Student: The target is spermine/spermidine acetyltransferase from Carnobacterium: MKTEIRRVTKENWREIVQLKVAKGQENFIESNAESLLEAVFEGEDWVPVGLYSENQLVGFAMYGCYDSTNRSIWLDRFMIGEANQSHGLGKLFLEKICQYLPTEYELKQILLSFYPENQNARKFYEAYGFITTTKVDENGEEIYYLDVSH

The starting design is a 93-residue minibinder: NDDDEELEEFFKILEDFLERPEEDYDEDEIRELYELLLENLKTGKLNKEQRKILFEAAIAVIDFFENENGDDGFSDEALDALADFLEIYEENQ

Co-folded model of the target and the binder:
């Protein structure tokens, strides 16, 4: 299976915004359009990317807000389109992102957050190895980290 | 636009719009907001608060067009609006 992470461009953003979130996740995951607008308006640090399997768009992610002092970066968005669920793509792309980011940044940690009620996210990220910081952000999302200093 | 007075007035209009309940928006107001954004959008010289206001206004426009045209994804109007905002941002960088 050939997988790629590609930057969002004029050629792919329409398809990216059309990806549907998994059933039951609509209240927990902001739209890909909101993520793209956030990258445009709220900061130059955000890097939105499409996730591709066999040259087909299957998901979306966004990372940024790099902190060189603490050597940390945020994985702010991560989703696999509903049509592509249940094929192990979530774990495969999370692994690819978590292996890629340390090659681009001096990192000790990757950070992410999710709403406490999002049990699917909790199970998914904990199974991969993310650990709670026991803190919540200003929106009430639980903050988790992965140690990538190796 | 190069005039601080015109920019201040533009953001005042945006803030007044965003303080209203979402259910009070009508299509004519959204289209006027959309045109105001297209005419006045600039991102290169704005502070963080101003960029946040622009983000919220753009989301309100996109959400209105999405809600009017169905539940199955972004409407053609919502996609066109998003494209316009993204292209203007690129042109002003």
């Amino acid at each position: 299976m050939k997988t790629e992470i590609r930057r969002v461009t004029k050629e792919n953003w329409r398809e990216i915004v059309q990806l549907k979130v998994a059933k039951g996740q609509e209240n927990f995951i902001e739209s890909n359009a909101e993520s793209l607008l956030e990258a445009v308006f709220e900061g130059e640090d955000w890097v939105p990317v499409g996730l591709y399997s066999e040259n087909q768009l299957v998901g979306f992610a966004m990372y940024g807000c790099y902190d060189s002092t603490n050597r940390s970066i945020w994985l702010d968005r991560f989703m696999i389109g509903e049509a592509n669920q249940s094929h192990g793509l979530g774990k495969l792309f999370l692994e690819k992102i978590c292996q890629y980011l340390p090659t681009e940044y001096e990192l000790k940690q990757i950070l992410l957050s999710f709403y406490p009620e999002n049990q699917n996210a909790r199970k998914f990220y904990e199974a991969y190895g993310f650990i709670t910081t026991t803190k919540v952000d200003e929106n009430g999302e639980e903050i988790y980290y992965l140690d990538v200093s190796h | 636009n190069d005039d601080d007075e015109e920019l201040e007035e533009f953001f005042k209009i945006l803030e007044d719009f965003l303080e209203r309940p979402e259910e009070d928006y009508d299509e004519d107001e959204i289209r006027e907001l959309y045109e105001l954004l297209l005419e006045n959008l600039k991102t290169g010289k704005l502070n963080k608060e101003q960029r946040k206001i622009l983000f919220e206004a753009a989301i309100a426009v996109i959400d209105f067009f999405e809600n009017e045209n169905g539940d199955d994804g972004f409407s053609d109007e919502a996609l066109d609006a998003l494209a316009d905002f993204l292209e203007i941002y690129e042109e002003n960088q």

Where do they meet?

Tutor: Every structure and outcome here is computed, and none is measured. The site centers on two helical stretches of the target, one bearing Trp13 and Val17, the other Ala33, Leu37, Val40 and Phe41. Charged residues, including Lys10 and Glu34, border this oily surface. The binder faces it mainly with its third and fourth helices.

Student: Is E90W bad news for predicted binding?

Tutor: No, predicted binding rises sharply. In the binder's fourth helix, Glu90 forms a salt bridge with target Lys10. Trp90 instead lies against target Thr9, Lys10 and Trp13, probably burying enough surface to outweigh the lost charge pair. This variant becomes the baseline.

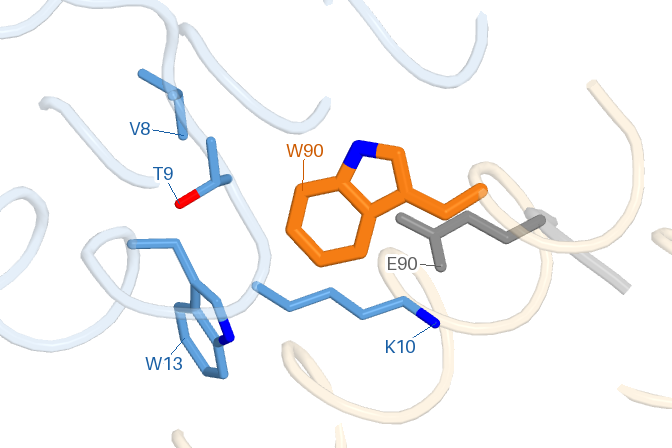
E90W beside target Val8, Thr9, Lys10 and Trp13, with the old side chain gray, the new one orange and target residues blue. The close-ups each come from a single predicted structure, whose polar contacts are dashed; the text goes by what most predictions agree on, which may be fewer bonds.

Student: Does L86E damage binding in the model?

Tutor: It does; predicted binding suffers badly. Binder Leu86 nestles against target Trp13 and Leu36, whereas glutamate only grazes them, and binder Trp90 loses Trp13 too. A charge probably sits poorly in this hydrophobic spot. Leucine stays.

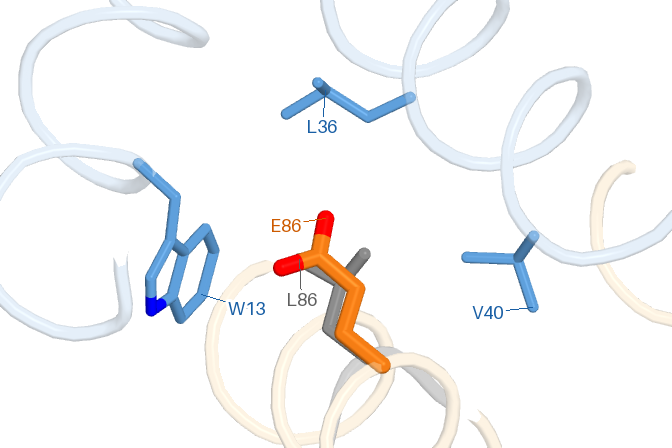
L86E with target Trp13, Leu36 and Val40.

Student: Would L41V be expected to raise or lower binding?

Tutor: Raise it, most likely. Either side chain in this binder loop touches target Phe41, but with valine, binder Ile88 also reaches target Val40. The smaller residue may let the helices settle differently. L41V joins the baseline.

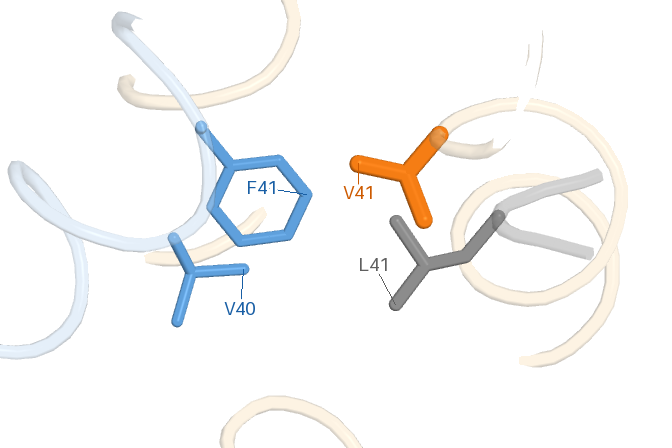
L41V with target Val40 and Phe41.

Student: Is A78M expected to reduce binding?

Tutor: No, predicted binding holds. Ala78, in the binder's fourth helix, has no lasting contact, and methionine merely brushes target Ala33. Binder Ile62 gains target Leu37, while binder Phe74 trades target Ala33 for Gln18. With no net benefit, alanine stays.

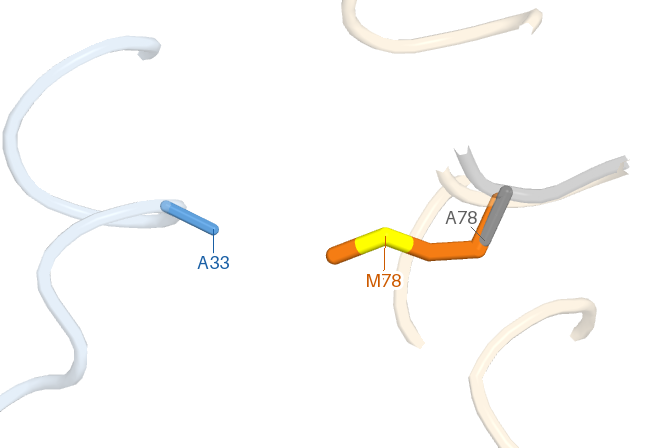
A78M near target Ala33.

Student: Do K52E, D72Y and L86W together strengthen modelled binding?

Tutor: No, predicted binding stays about the same. Binder positions 52 and 72 hardly engage the target. Trp86 keeps leucine's partners, adds target Val8, Thr9, Val40 and Pro48, and hydrogen-bonds to Thr9's backbone. Binder Tyr89 gains a hydrogen bond to target Trp46's backbone, but binder Trp90 loses target Trp13. The two binder tryptophans may compete for space. None of the three is kept.

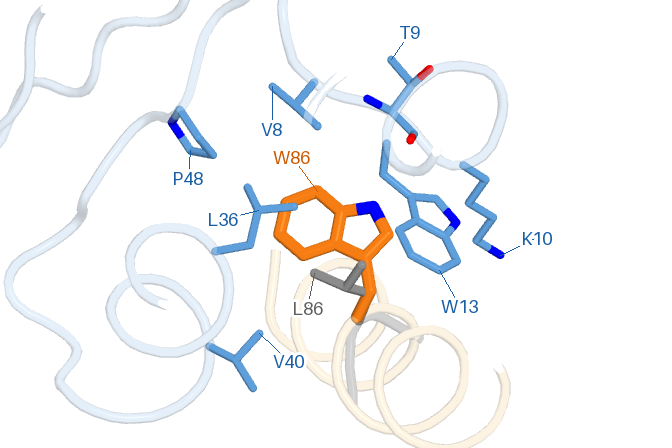
L86W among target Val8, Thr9, Trp13, Leu36, Val40 and Pro48.

Student: Is D80E bad news?

Tutor: No, the prediction is neutral. Neither acid at this spot in the binder's fourth helix makes steady contact with the target, so the baseline stands.

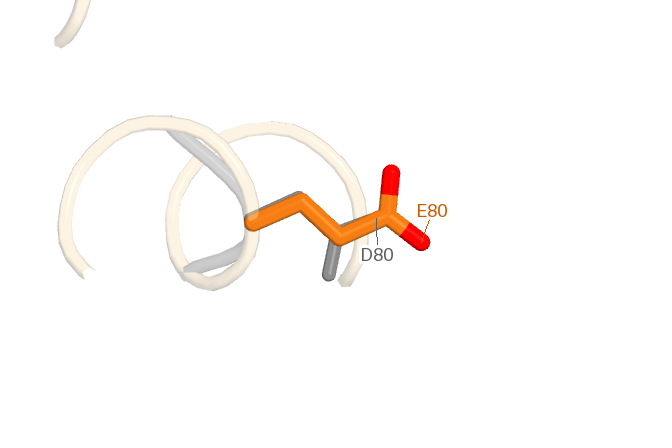
D80E, with no target residue close enough to draw.

Student: Does W90K damage computed binding?

Tutor: It does; predicted binding suffers severely, and no reliable bound arrangement emerges. The binder gives up the ring covering target Thr9, Lys10 and Trp13, and its new positive charge could repel Lys10. Tryptophan stays.

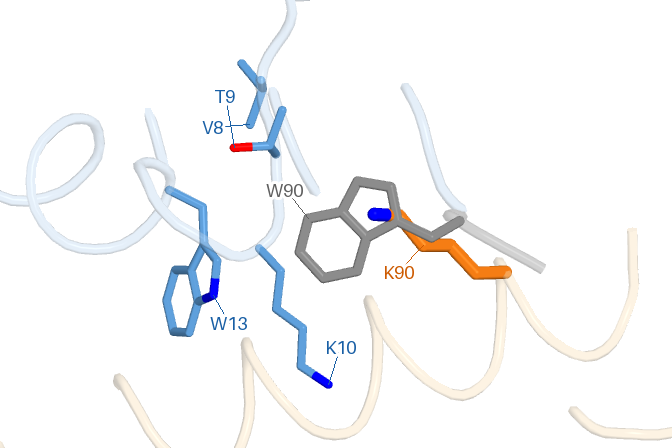
W90K with target Val8, Thr9, Lys10 and Trp13.

Student: Would I59L, L86K and W90Y together be expected to raise or lower binding?

Tutor: Lower it greatly, most likely, and the complex becomes uncertain. In the baseline, binder Ile59 rests on target Glu34 and Leu37, while binder Leu86 and Trp90 share target Trp13. A charge at 86 is suspect, given the glutamate result, but no substitution is isolated. All are dropped.

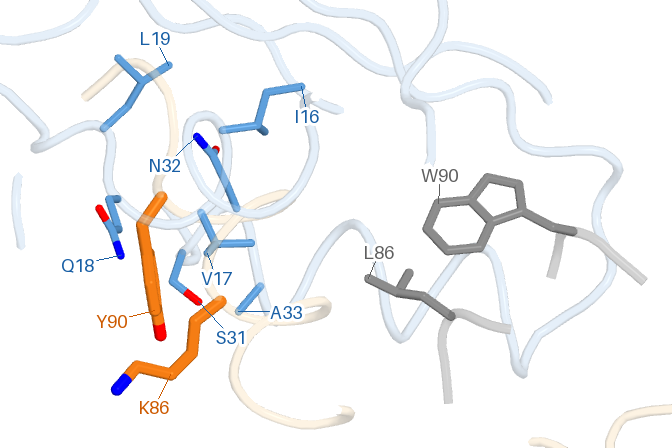
W90Y and L86K laid onto the baseline's pose, with target residues including Val17, Gln18 and Ala33.

Student: Are D72W, F85A and Y89L expected to reduce binding?

Tutor: Yes, predicted binding falls steeply, with no dependable placement for the binder. Its Asp72 has no regular partner, but its Phe85 covers target Leu37 and Phe41, and its Tyr89 covers target Ala39, Val40 and Pro48. Removing both rings plausibly strips away packing, though blame cannot be divided. The baseline stands.

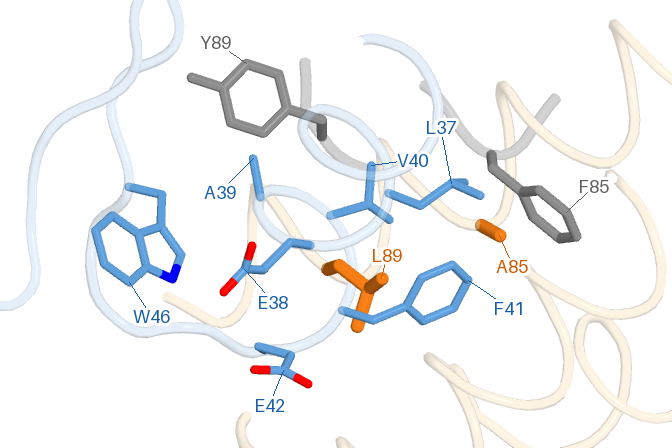
Y89L and F85A laid onto the baseline's pose, with target Leu37, Ala39, Val40 and Phe41.

Student: Does F74Y strengthen predicted binding?

Tutor: No, it is expected to stay about the same. Phe74, in a binder loop, touches target Ala33, and tyrosine adds Val17. Its hydroxyl finds no hydrogen-bonding partner on the target, and phenylalanine stays.

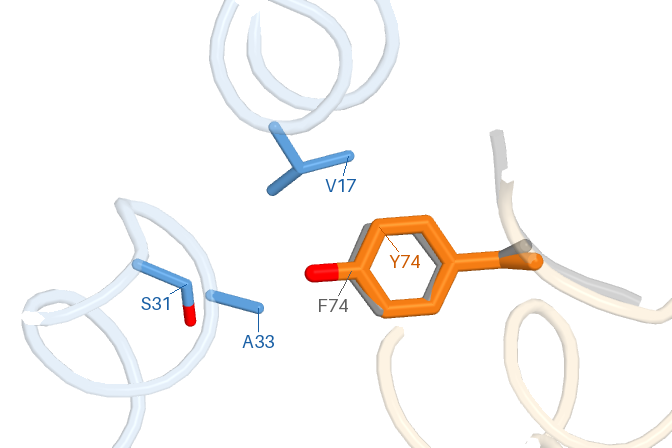
F74Y with target Val17, Ser31 and Ala33.

Student: Is A58F bad news?

Tutor: Yes, predicted binding suffers heavily. Both side chains, in the binder's third helix, meet target Leu37 and Phe41, but the ring seems to crowd its neighbors. Although binder Leu82 gains target Val17, binder Phe85 loses target Phe41, binder Ile88 loses target Val40, and binder Glu87's salt bridge to target Lys10 breaks. Alanine stays.

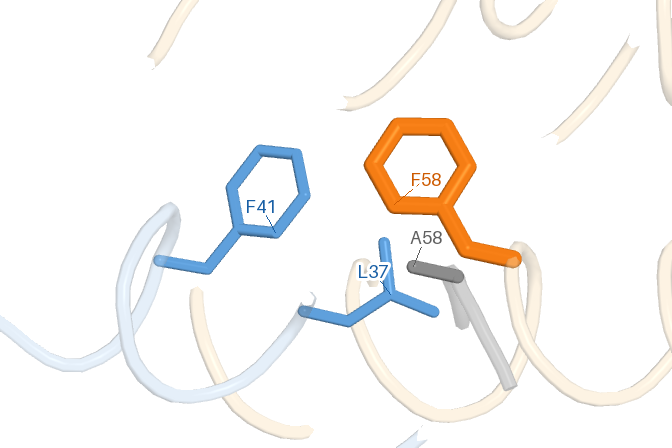
A58F against target Leu37 and Phe41.

Student: Do I30A, L38M and L46F damage modelled binding?

Tutor: They don't; predicted binding improves. Binder positions 30 and 38 lie in the second helix and 46 in a loop, and none steadily touches the target before or after. Contacts don't explain the gain, though the binder's own packing may change. All three enter the baseline, with no way to credit one.

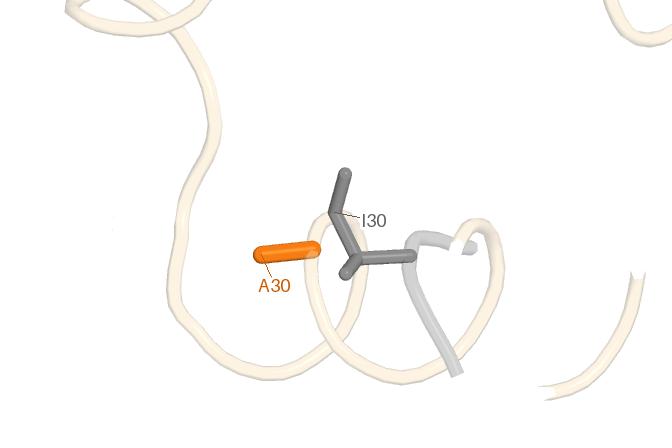
I30A, with no target residue close enough to draw.

Student: Would A83V raise or lower predicted binding?

Tutor: Lower it greatly, most likely, leaving no trustworthy model of the complex. Ala83, in the binder's fourth helix, sits against target Trp13. Branched valine may not fit there, and it also favors helices less. Alanine stays.

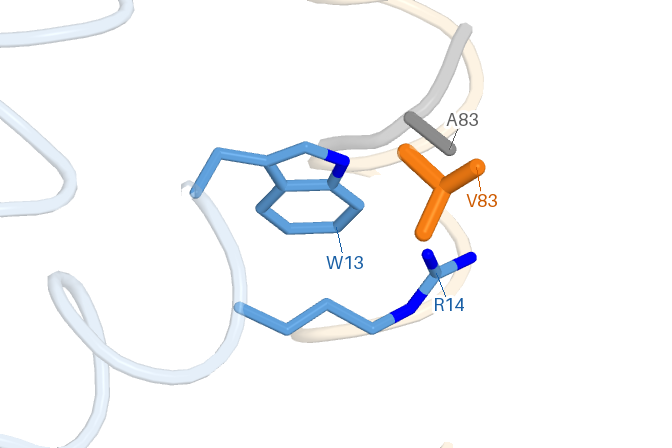
A83V beside target Trp13 and Arg14.

Student: Is L79Y expected to reduce binding?

Tutor: No, predicted binding holds. One helical turn from Ala83, binder Leu79 also touches target Trp13. Tyrosine keeps that contact, reaches target Arg14 and hydrogen-bonds to target Gln18. These exposed interactions may be worth little in competition with water. Leucine stays.

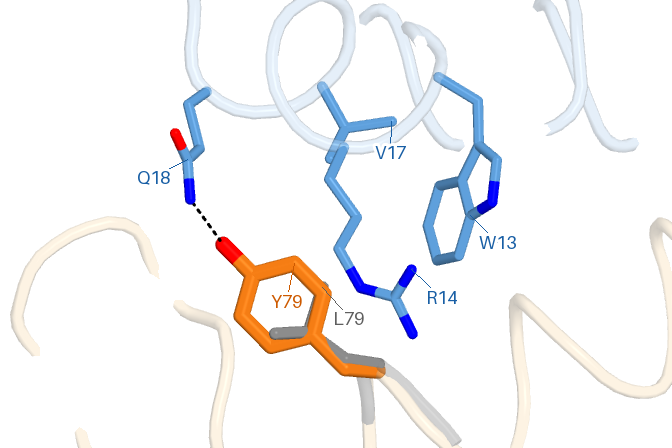
L79Y with target Trp13, Arg14, Val17 and Gln18.

Student: Do K52N, F74Y and F85V strengthen computed binding?

Tutor: No, predicted binding gets much weaker. Binder position 52 still only skims target Glu42, and Tyr74 keeps target Ala33 but loses Val17. Binder Val85 still meets target Leu37 and Phe41, with a smaller side chain. New contacts from binder Arg51 and Phe55 to target Phe41 don't compensate. Since F74Y alone is neutral on an earlier baseline, suspicion falls on F85V, without proof. None is kept.

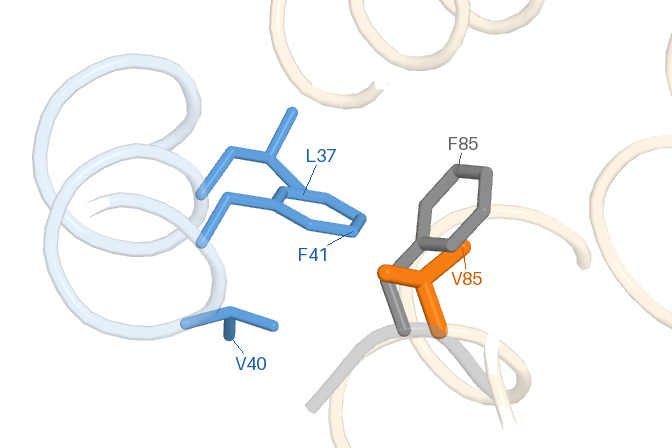
F85V with target Leu37, Val40 and Phe41.

Student: Is L82F bad news?

Tutor: Yes, predicted binding suffers. Both residues, in the binder's fourth helix, contact target Trp13, Ala33 and Leu37, so the partners alone don't explain it. Perhaps a rigid ring fits between them less well. Leucine stays.

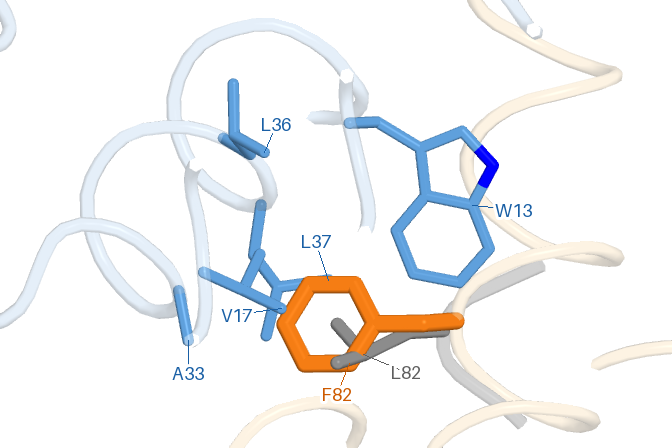
L82F among target Trp13, Val17, Ala33, Leu36 and Leu37.

Student: Does F74L damage modelled binding?

Tutor: It doesn't; predicted binding is stable. Binder Phe74 touches target Val17 and Ala33, and leucine retains only Val17. This loop position apparently needs no ring, but the baseline is unchanged.

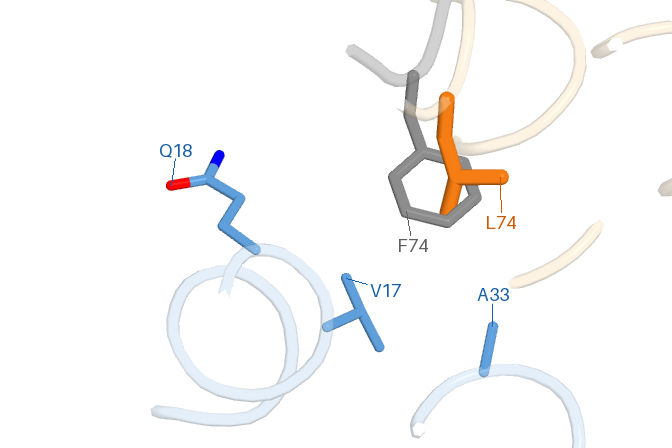
F74L with target Val17, Gln18 and Ala33.

Student: Would V41M, I59H and I88Y be expected to raise or lower binding?

Tutor: Lower it, most likely. Binder Met41 keeps target Phe41, and the more polar His59 keeps target Glu34 and Leu37. Tyr88, however, loses the hold that binder Ile88 has on target Val40 and Phe41. Binder Phe55 gains contacts and binder Asp63 no longer sits near the like-charged target Glu34, evidently without making up the difference. Any of the three could contribute, and all are dropped.

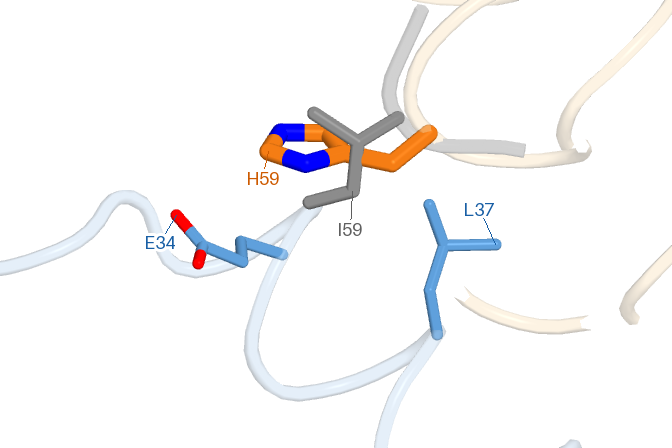
I59H with target Glu34 and Leu37.

Student: Which design comes out best overall?

Tutor: The one carrying I30A, L38M, L41V, L46F and E90W, with a confidently modelled interface and far better predicted binding than the start.

Its sequence is: NDDDEELEEFFKILEDFLERPEEDYDEDEARELYELLMENVKTGKFNKEQRKILFEAAIAVIDFFENENGDDGFSDEALDALADFLEIYWENQ

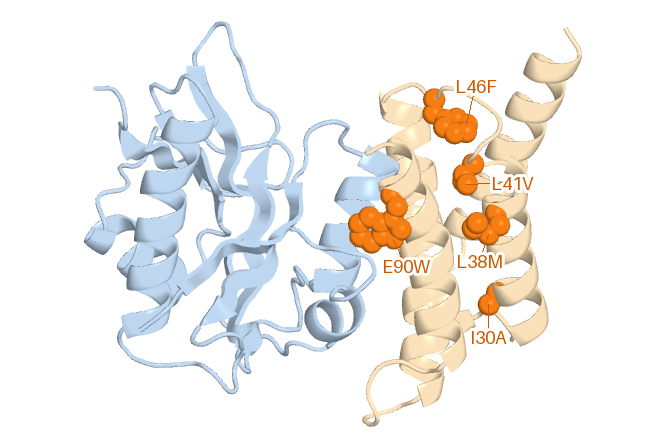
The final complex, with the target pale blue, the binder pale orange and side chains that differ from the start as orange spheres.

Student: What does this target want from a binder?

Tutor: The predictions favor closely fitted hydrophobic packing. Around target Trp13, they prefer leucine at binder position 82, a small alanine at 83 and a nonpolar side chain at 86, with Trp90 covering the neighboring target Val8, Thr9 and Lys10. Around target Leu37, Val40 and Phe41, they prefer Val41 and a small Ala58 on the binder. Its Ile59, Phe85, Ile88 and Tyr89 also look worth keeping, though they are changed only in combinations. Binder positions 74, 78, 79 and 80 tolerate the substitutions tried.

The predictions argue against charge at binder positions 86 and 90, and against extra bulk at 58, 82 and 83. They reward a snug fit in the middle of the site more than added contacts at its edge.